Substitutions in a minibinder against a Sphingomonadales DUF2147 protein

The target is a DUF2147 domain-containing protein from Sphingomonadales.

Target sequence: MIVKLPSKLSALALAALISTTSPALAAESINGNWKTEEGDAVVKITKCGATVCGRIHKYLVTPPEGVDQKDINNPNKKLRNRTLLGMAILTGFKSDGKIWRGKVYDPKTGKTYRSEVSLNSANSLKMKGCIAFFCQGQNWTRVK

Starting binder sequence: MKEEIESILEEAKHLLKDKSPKERREGKEKVKKKLVEKFGDEIDEKIIKEIVDMSFRKYFGNDQ

Modelled complex:
Amino acid sequence: MIVKLPSKLSALALAALISTTSPALAAESINGNWKTEEGDAVVKITKCGATVCGRIHKYLVTPPEGVDQKDINNPNKKLRNRTLLGMAILTGFKSDGKIWRGKVYDPKTGKTYRSEVSLNSANSLKMKGCIAFFCQGQNWTRVK
Amino acid sequence: MKEEIESILEEAKHLLKDKSPKERREGKEKVKKKLVEKFGDEIDEKIIKEIVDMSFRKYFGNDQ
Repeated sequence: MIVKLPSKLSALALAALISTTSPALAAESINGNWKTEEGDAVVKITKCGATVCGRIHKYLVTPPEGVDQKDINNPNKKLRNRTLLGMAILTGFKSDGKIWRGKVYDPKTGKTYRSEVSLNSANSLKMKGCIAFFCQGQNWTRVK
Repeated sequence: MKEEIESILEEAKHLLKDKSPKERREGKEKVKKKLVEKFGDEIDEKIIKEIVDMSFRKYFGNDQ
């Protein structure tokens, strides 16, 4: 007796479908590679110990001093020779419901702002920089 | 107050969108002065200037 319709495969496929709905994608909601709204860089967001951070992963537009661009606008003179590529510009992010709260460093101005990060969708991220009551947001796009 | 600051910023950015980088920098400084004159008793002057810088950088980028 050979069952030509694999009903057992359908049962295993249902279990496999449950197994293929990866909770890792849901659990890593802001992690990943993100193209900035200006389109000049990709920021990689990862776990950084007890917090989440974002590092300049690569340039899409070459900065003035090339790929070795230094942190020349840093208010601390001793930090100005740091290479921007690989630098953490999103730091200390902790989850607060759907919002991640931390700080953002802008190497173009040397300013650090209070920051909020959240997902607009699976592939769209809102990054806000705030001064007192005033916030400005950017939309970053997930990339591979 | 927030709404008025945002309205002043949006109007200024609209007026400057087709201007040279030099004109944009001069316009930004005028907006700072205007907002400090209008709101400087309620908001620290340094904070006002940083808000203008953040708003203009968002709209025009870093080459102003």

All structures and binding outcomes here are computed predictions, and none has been measured.

The first mutant is R25K, in helix 2 of the binder, where the arginine has no lasting contact with the target. It is predicted to be neutral. The lysine stays out of the interface too, so the starting design remains the parent, meaning the best design so far, from which each mutant is made.

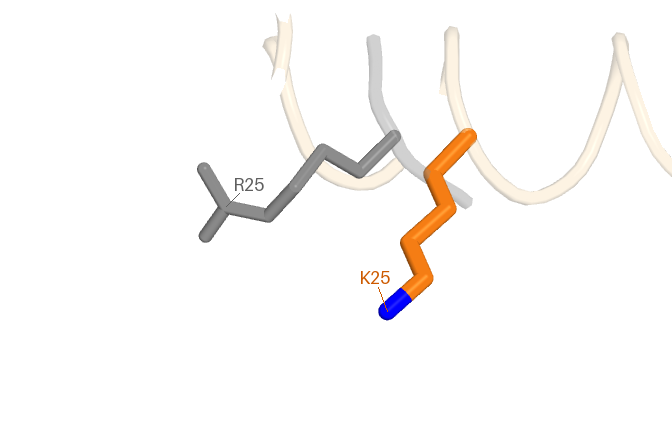
R25K, with no target residue near enough to draw; close-ups show the old side chain in gray, the new one in orange and target residues in blue. The close-ups each come from a single predicted structure, whose polar contacts are dashed; a bond that most other predictions lack is treated as absent in the text.

I51E changes a helix 3 isoleucine that rests against target I131 and F134. This mutant comes out behind in the prediction and is dropped. The model cannot place it reliably on the target, probably because burying a carboxylate against two hydrophobic side chains is costly.

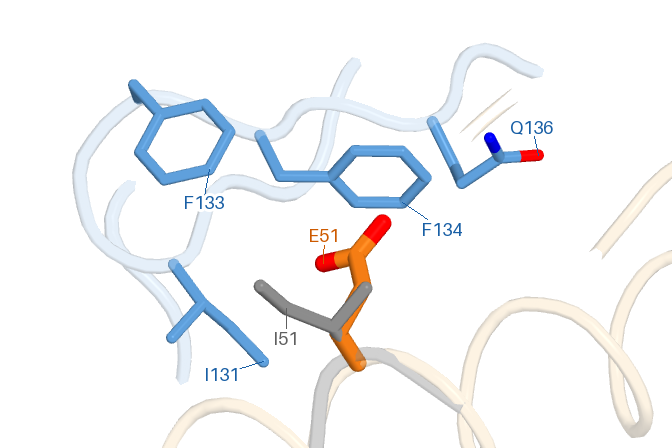
I51E laid onto the parent's pose, with target I131, F133, F134 and Q136.

Next is E6K+E50A+R57L. In helix 1, E6 touches target F134. In helix 3, E50 forms a salt bridge with target K111 and contacts I131, while R57 lies against target T109. The prediction is about level, and the parent stays. The binder shifts and loses the salt bridge, but the new residues keep the same packing partners, suggesting that the original charges are not essential.

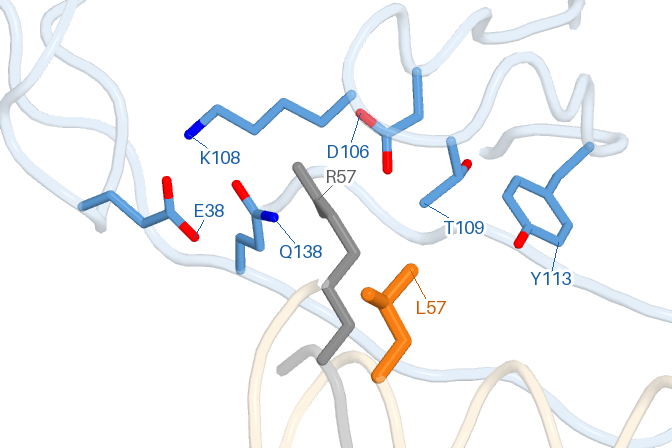
R57L, with target E38, D106, K108, T109, Y113 and Q138.

E6Y replaces that same glutamate beside target F134. It is predicted to be beneficial, and this mutant becomes the parent. The tyrosine keeps the F134 contact and hydrogen bonds to the backbone of target C135, while binder I51 now also reaches target F133. An aromatic ring with a polar tip plausibly suits a spot where a phenylalanine sits beside accessible backbone.

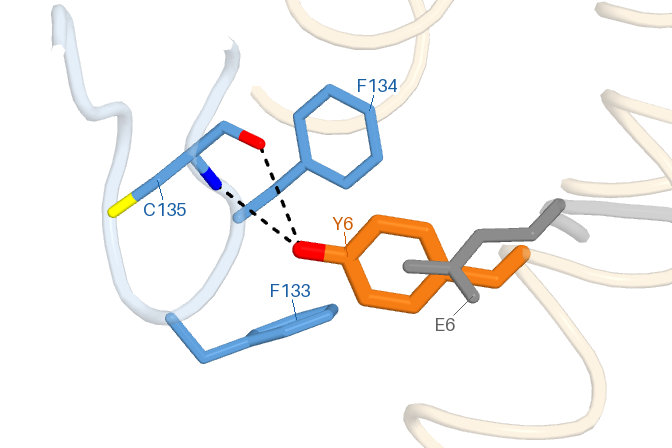
E6Y, with target F133, F134 and C135.

In helix 3, M54F alters a methionine nestled among target Y113, I131, F134 and Q136. The mutant comes out far ahead in the prediction and is carried forward. F54 keeps those neighbours, adds target G129, and hydrogen bonds through its own backbone to Q136. Binder Y6 also picks up target F133, though E50 loses its salt bridge with target K111. The larger, stiffer ring likely fills this mostly hydrophobic hollow better.

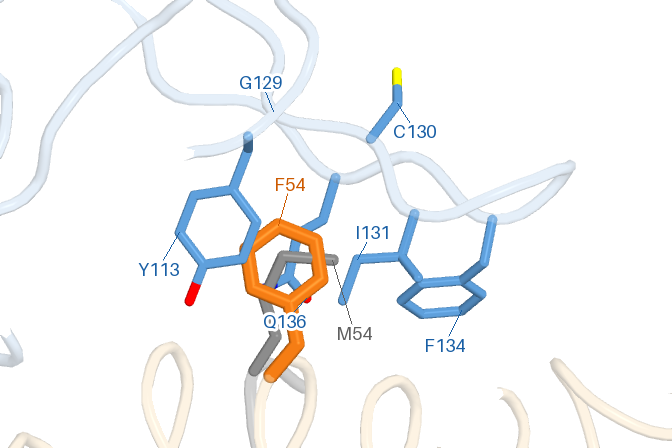
M54F among target Y113, G129, C130, I131, F134 and Q136.

I5V shortens a helix 1 side chain that leans on target F133. The result is expected to be a stronger binder and takes over as parent. Valine touches the same phenylalanine, so the contacts do not explain the gain.

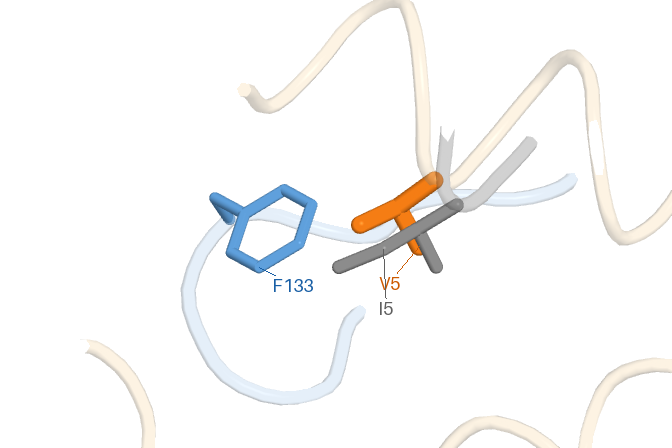
I5V beside target F133.

K58G, in the loop after helix 3, removes a lysine that pairs with target E37, lies along Q136 and hydrogen bonds to the backbone of G137. By the model, it is about as likely to bind as the parent, which is retained. Glycine only grazes Q136, but the binder shifts, bringing its Y59 onto target M127 and letting its F60 make a backbone hydrogen bond with target K108. These gains may offset the losses.

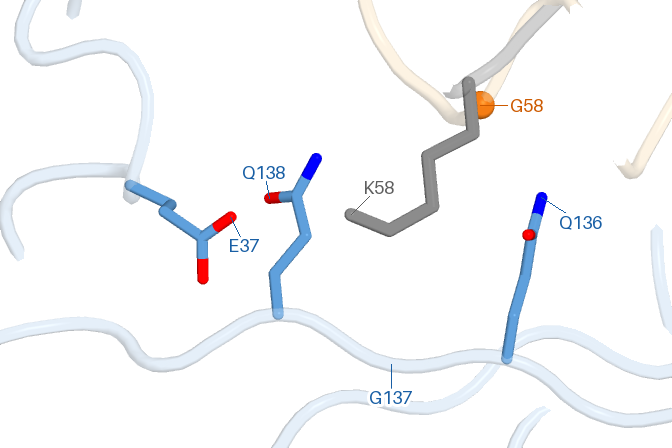
K58G, with target E37, Q136, G137 and Q138.

F54M puts methionine back where the ring contacts target Y113, G129, I131, F134 and Q136. This is predicted to be strongly deleterious, so F54 stays. Methionine reaches the same residues, but the backbone hydrogen bond to Q136 disappears, as does one that the parent's Y6 makes to the backbone of target F133. The ring's shape seems to matter, perhaps by seating the binder so that these bonds can form.

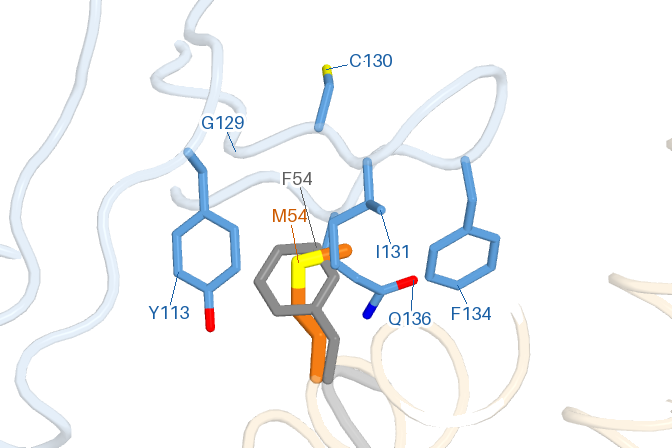
F54M among target Y113, G129, C130, I131, F134 and Q136.

Back in helix 2, K28R exchanges a lysine that has no consistent partner on the target. The prediction hardly moves, and the parent is unchanged. Arginine finds no partner either, as one would expect away from the interface.

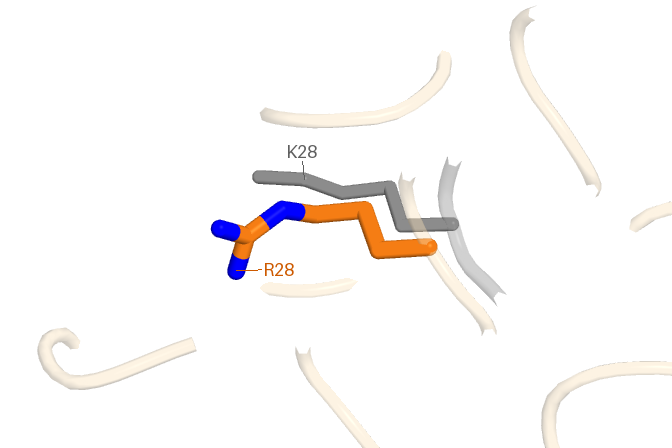
K28R, with no target residue close enough to show.

E50D shortens a helix 3 glutamate that by now only brushes target I131. It comes out level in the prediction and is not kept. Aspartate makes the same marginal contact, so this position probably contributes little.

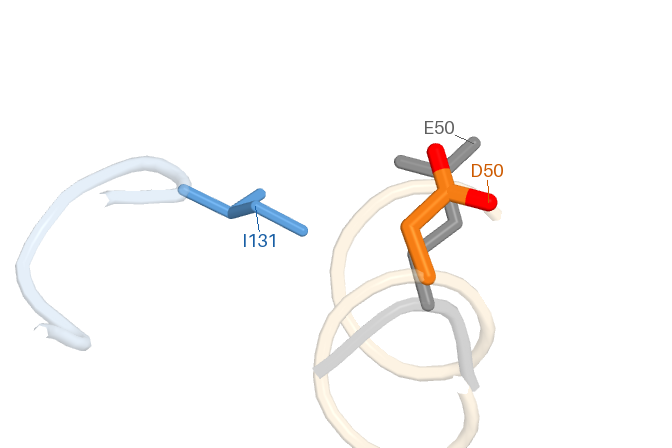
E50D beside target I131.

Y6M+I51V+F54H spans helices 1 and 3. Y6 touches target F133 and F134 and bonds to the backbone of F133 and C135. Binder I51 sits against target I131, F133 and F134, and F54 occupies the hollow by target Y113. The mutant is far less likely to bind, by the model, and is discarded. It has no dependable pose from which to read contacts. Losing the hydroxyl, shrinking position 51 and making position 54 more polar could all contribute, and their effects cannot be separated.

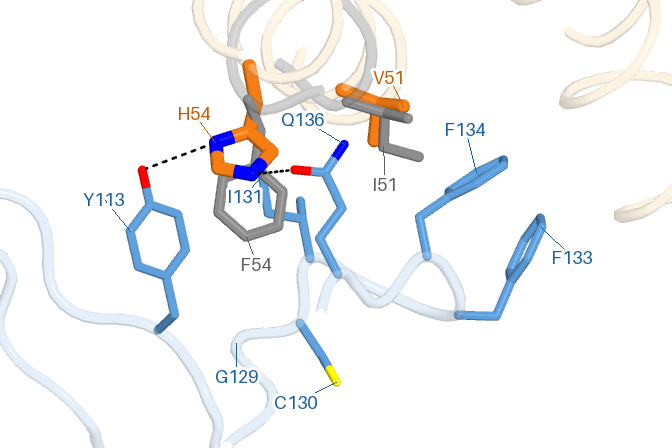
F54H and I51V, with target Y113, G129, C130, I131, F133, F134 and Q136.

R57S takes away the helix 3 arginine resting on target T109. The substitution is predicted to be neutral, leaving the parent in place. Serine just skims target Q136, and binder K58 loses its salt bridge to target E37. Apparently neither that pairing nor the T109 contact carries much weight.

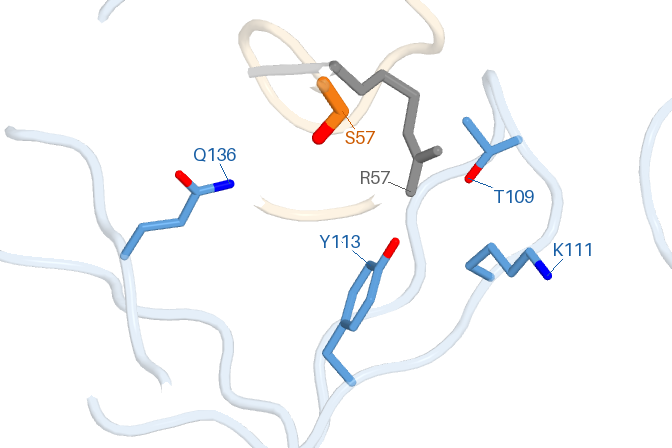
R57S, with target T109, K111, Y113 and Q136.

Y6K replaces the tyrosine that lies against target F133 and F134 and bonds to the nearby backbone. A weaker binder is expected, and Y6 is retained. Lysine keeps only the F134 contact, much like the original glutamate. Neither charge matches tyrosine here, which suggests that the benefit comes from its ring and hydrogen bonding.

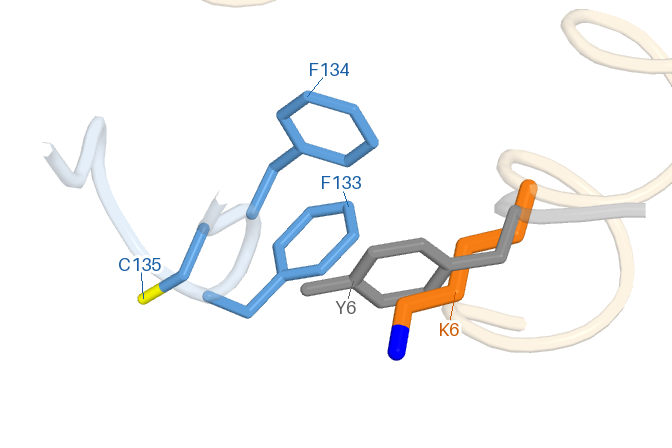
Y6K, with target F133, F134 and C135.

Y6F+I43V+F54E changes the tyrosine bonded to the backbone of target F133 and C135, a loop isoleucine touching F133, and the ring lodged among target Y113, I131 and F134. It falls far behind in the prediction and is set aside. The model settles on no convincing complex. A charge in the hydrophobic hollow is a likely cause, and phenylalanine at position 6 lacks tyrosine's hydroxyl, but none of these substitutions is tested alone.

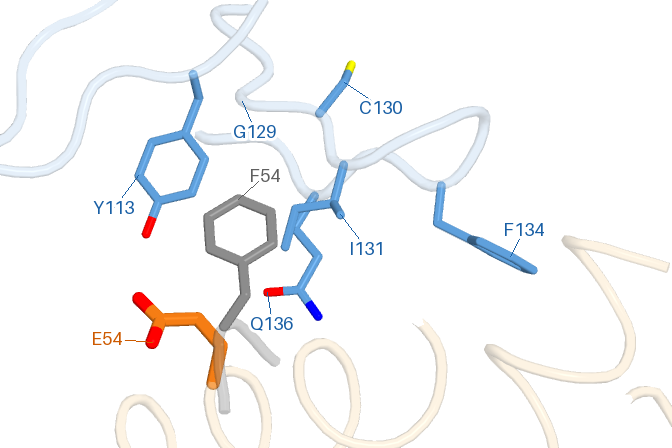
F54E, with target Y113, G129, C130, I131, F134 and Q136.

S55H enlarges a helix 3 serine in contact with target F134. The model finds binding about equally likely, so serine stays. Histidine still meets F134, while binder F54 loses its backbone bond to target Q136 and binder K58 its salt bridge to target E37. There seems to be room for a larger residue, and that backbone bond alone is unlikely to explain the advantage of F54 over methionine.

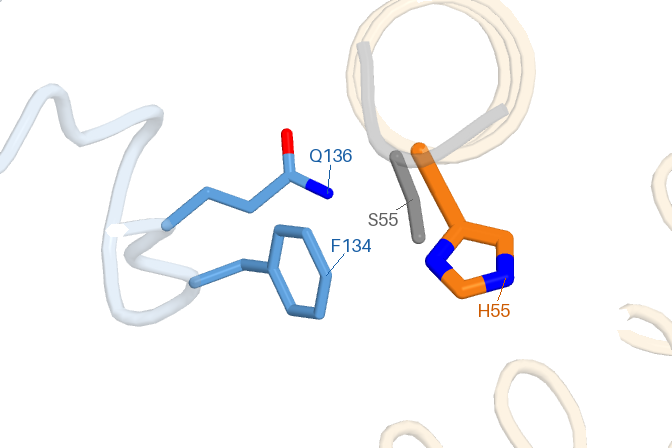
S55H, with target F134 and Q136.

I43V+K58G+Y59L changes three loop residues. I43 touches target F133, K58 engages target E37, Q136 and G137, and Y59 has no persistent contact. The combination comes out ahead in the prediction and becomes the parent. The binder shifts, leaving V43 only just in reach of target F133 and G58 grazing target D106 and Q136. L59 settles against target Y113 and M127 and makes a backbone hydrogen bond to Q138. Binder F60 gains contacts with target I89 and V104, plus a backbone hydrogen bond to D106.

Glycine may let the loop bend so that L59 and F60 can cover a second hydrophobic patch. K58G alone is neutral in the prediction, so the gain appears to need at least one of the other substitutions, but it cannot be assigned to any one.

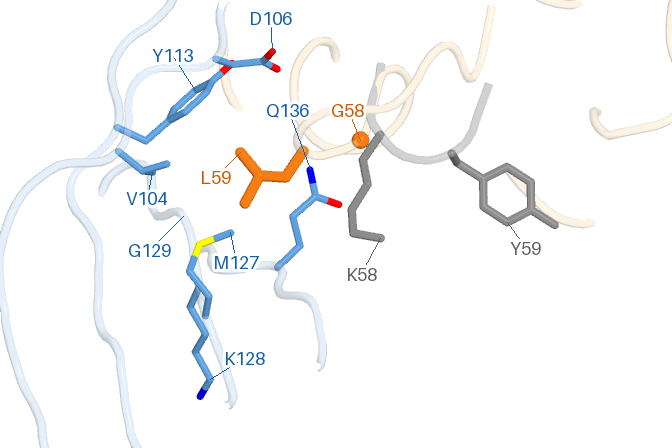
Y59L and K58G, with the previous binder laid onto the new pose beside target V104, D106, Y113, M127, K128, G129 and Q136.

That mutant is the best design overall. It carries I5V+E6Y+I43V+M54F+K58G+Y59L relative to the start, is expected to be a much stronger binder, and has a confidently modelled interface.

Final binder sequence: MKEEVYSILEEAKHLLKDKSPKERREGKEKVKKKLVEKFGDEVDEKIIKEIVDFSFRGLFGNDQ

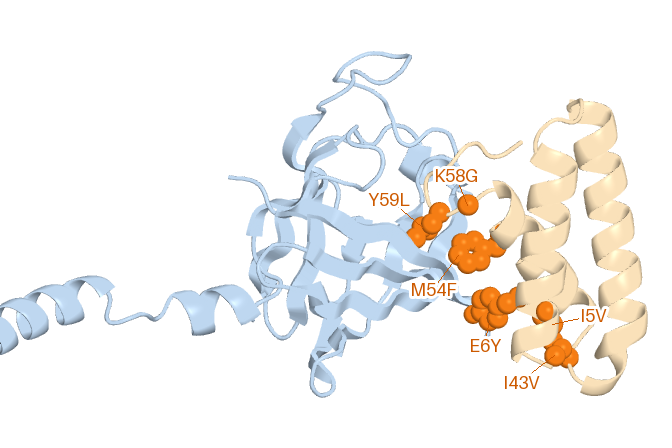
The final complex, with the target in pale blue, the binder in pale orange and side chains that differ from the start as orange spheres.

Against this target, the predictions favor close hydrophobic packing around its I131, F133 and F134. On the binder, that means phenylalanine at 54 to fill the hollow by target Y113 and G129, tyrosine at 6 to combine packing with hydrogen bonds to the target backbone, and a nonpolar residue such as isoleucine at 51. Valine is preferred to isoleucine at 5, for reasons that remain unclear. The best model also reaches the target surface around I89, V104 and M127, using glycine at 58 followed by the hydrophobic L59 and F60, an arrangement tested only together with I43V.

The predicted salt bridges to target E37 and K111 look dispensable, binder positions 50, 55 and 57 tolerate the substitutions tried, and conservative swaps in helix 2 make little difference. The predictions argue against a negative charge at 51, lysine or glutamate in place of Y6, methionine in place of F54, and combinations that put a polar or charged residue at 54 while also giving up the tyrosine.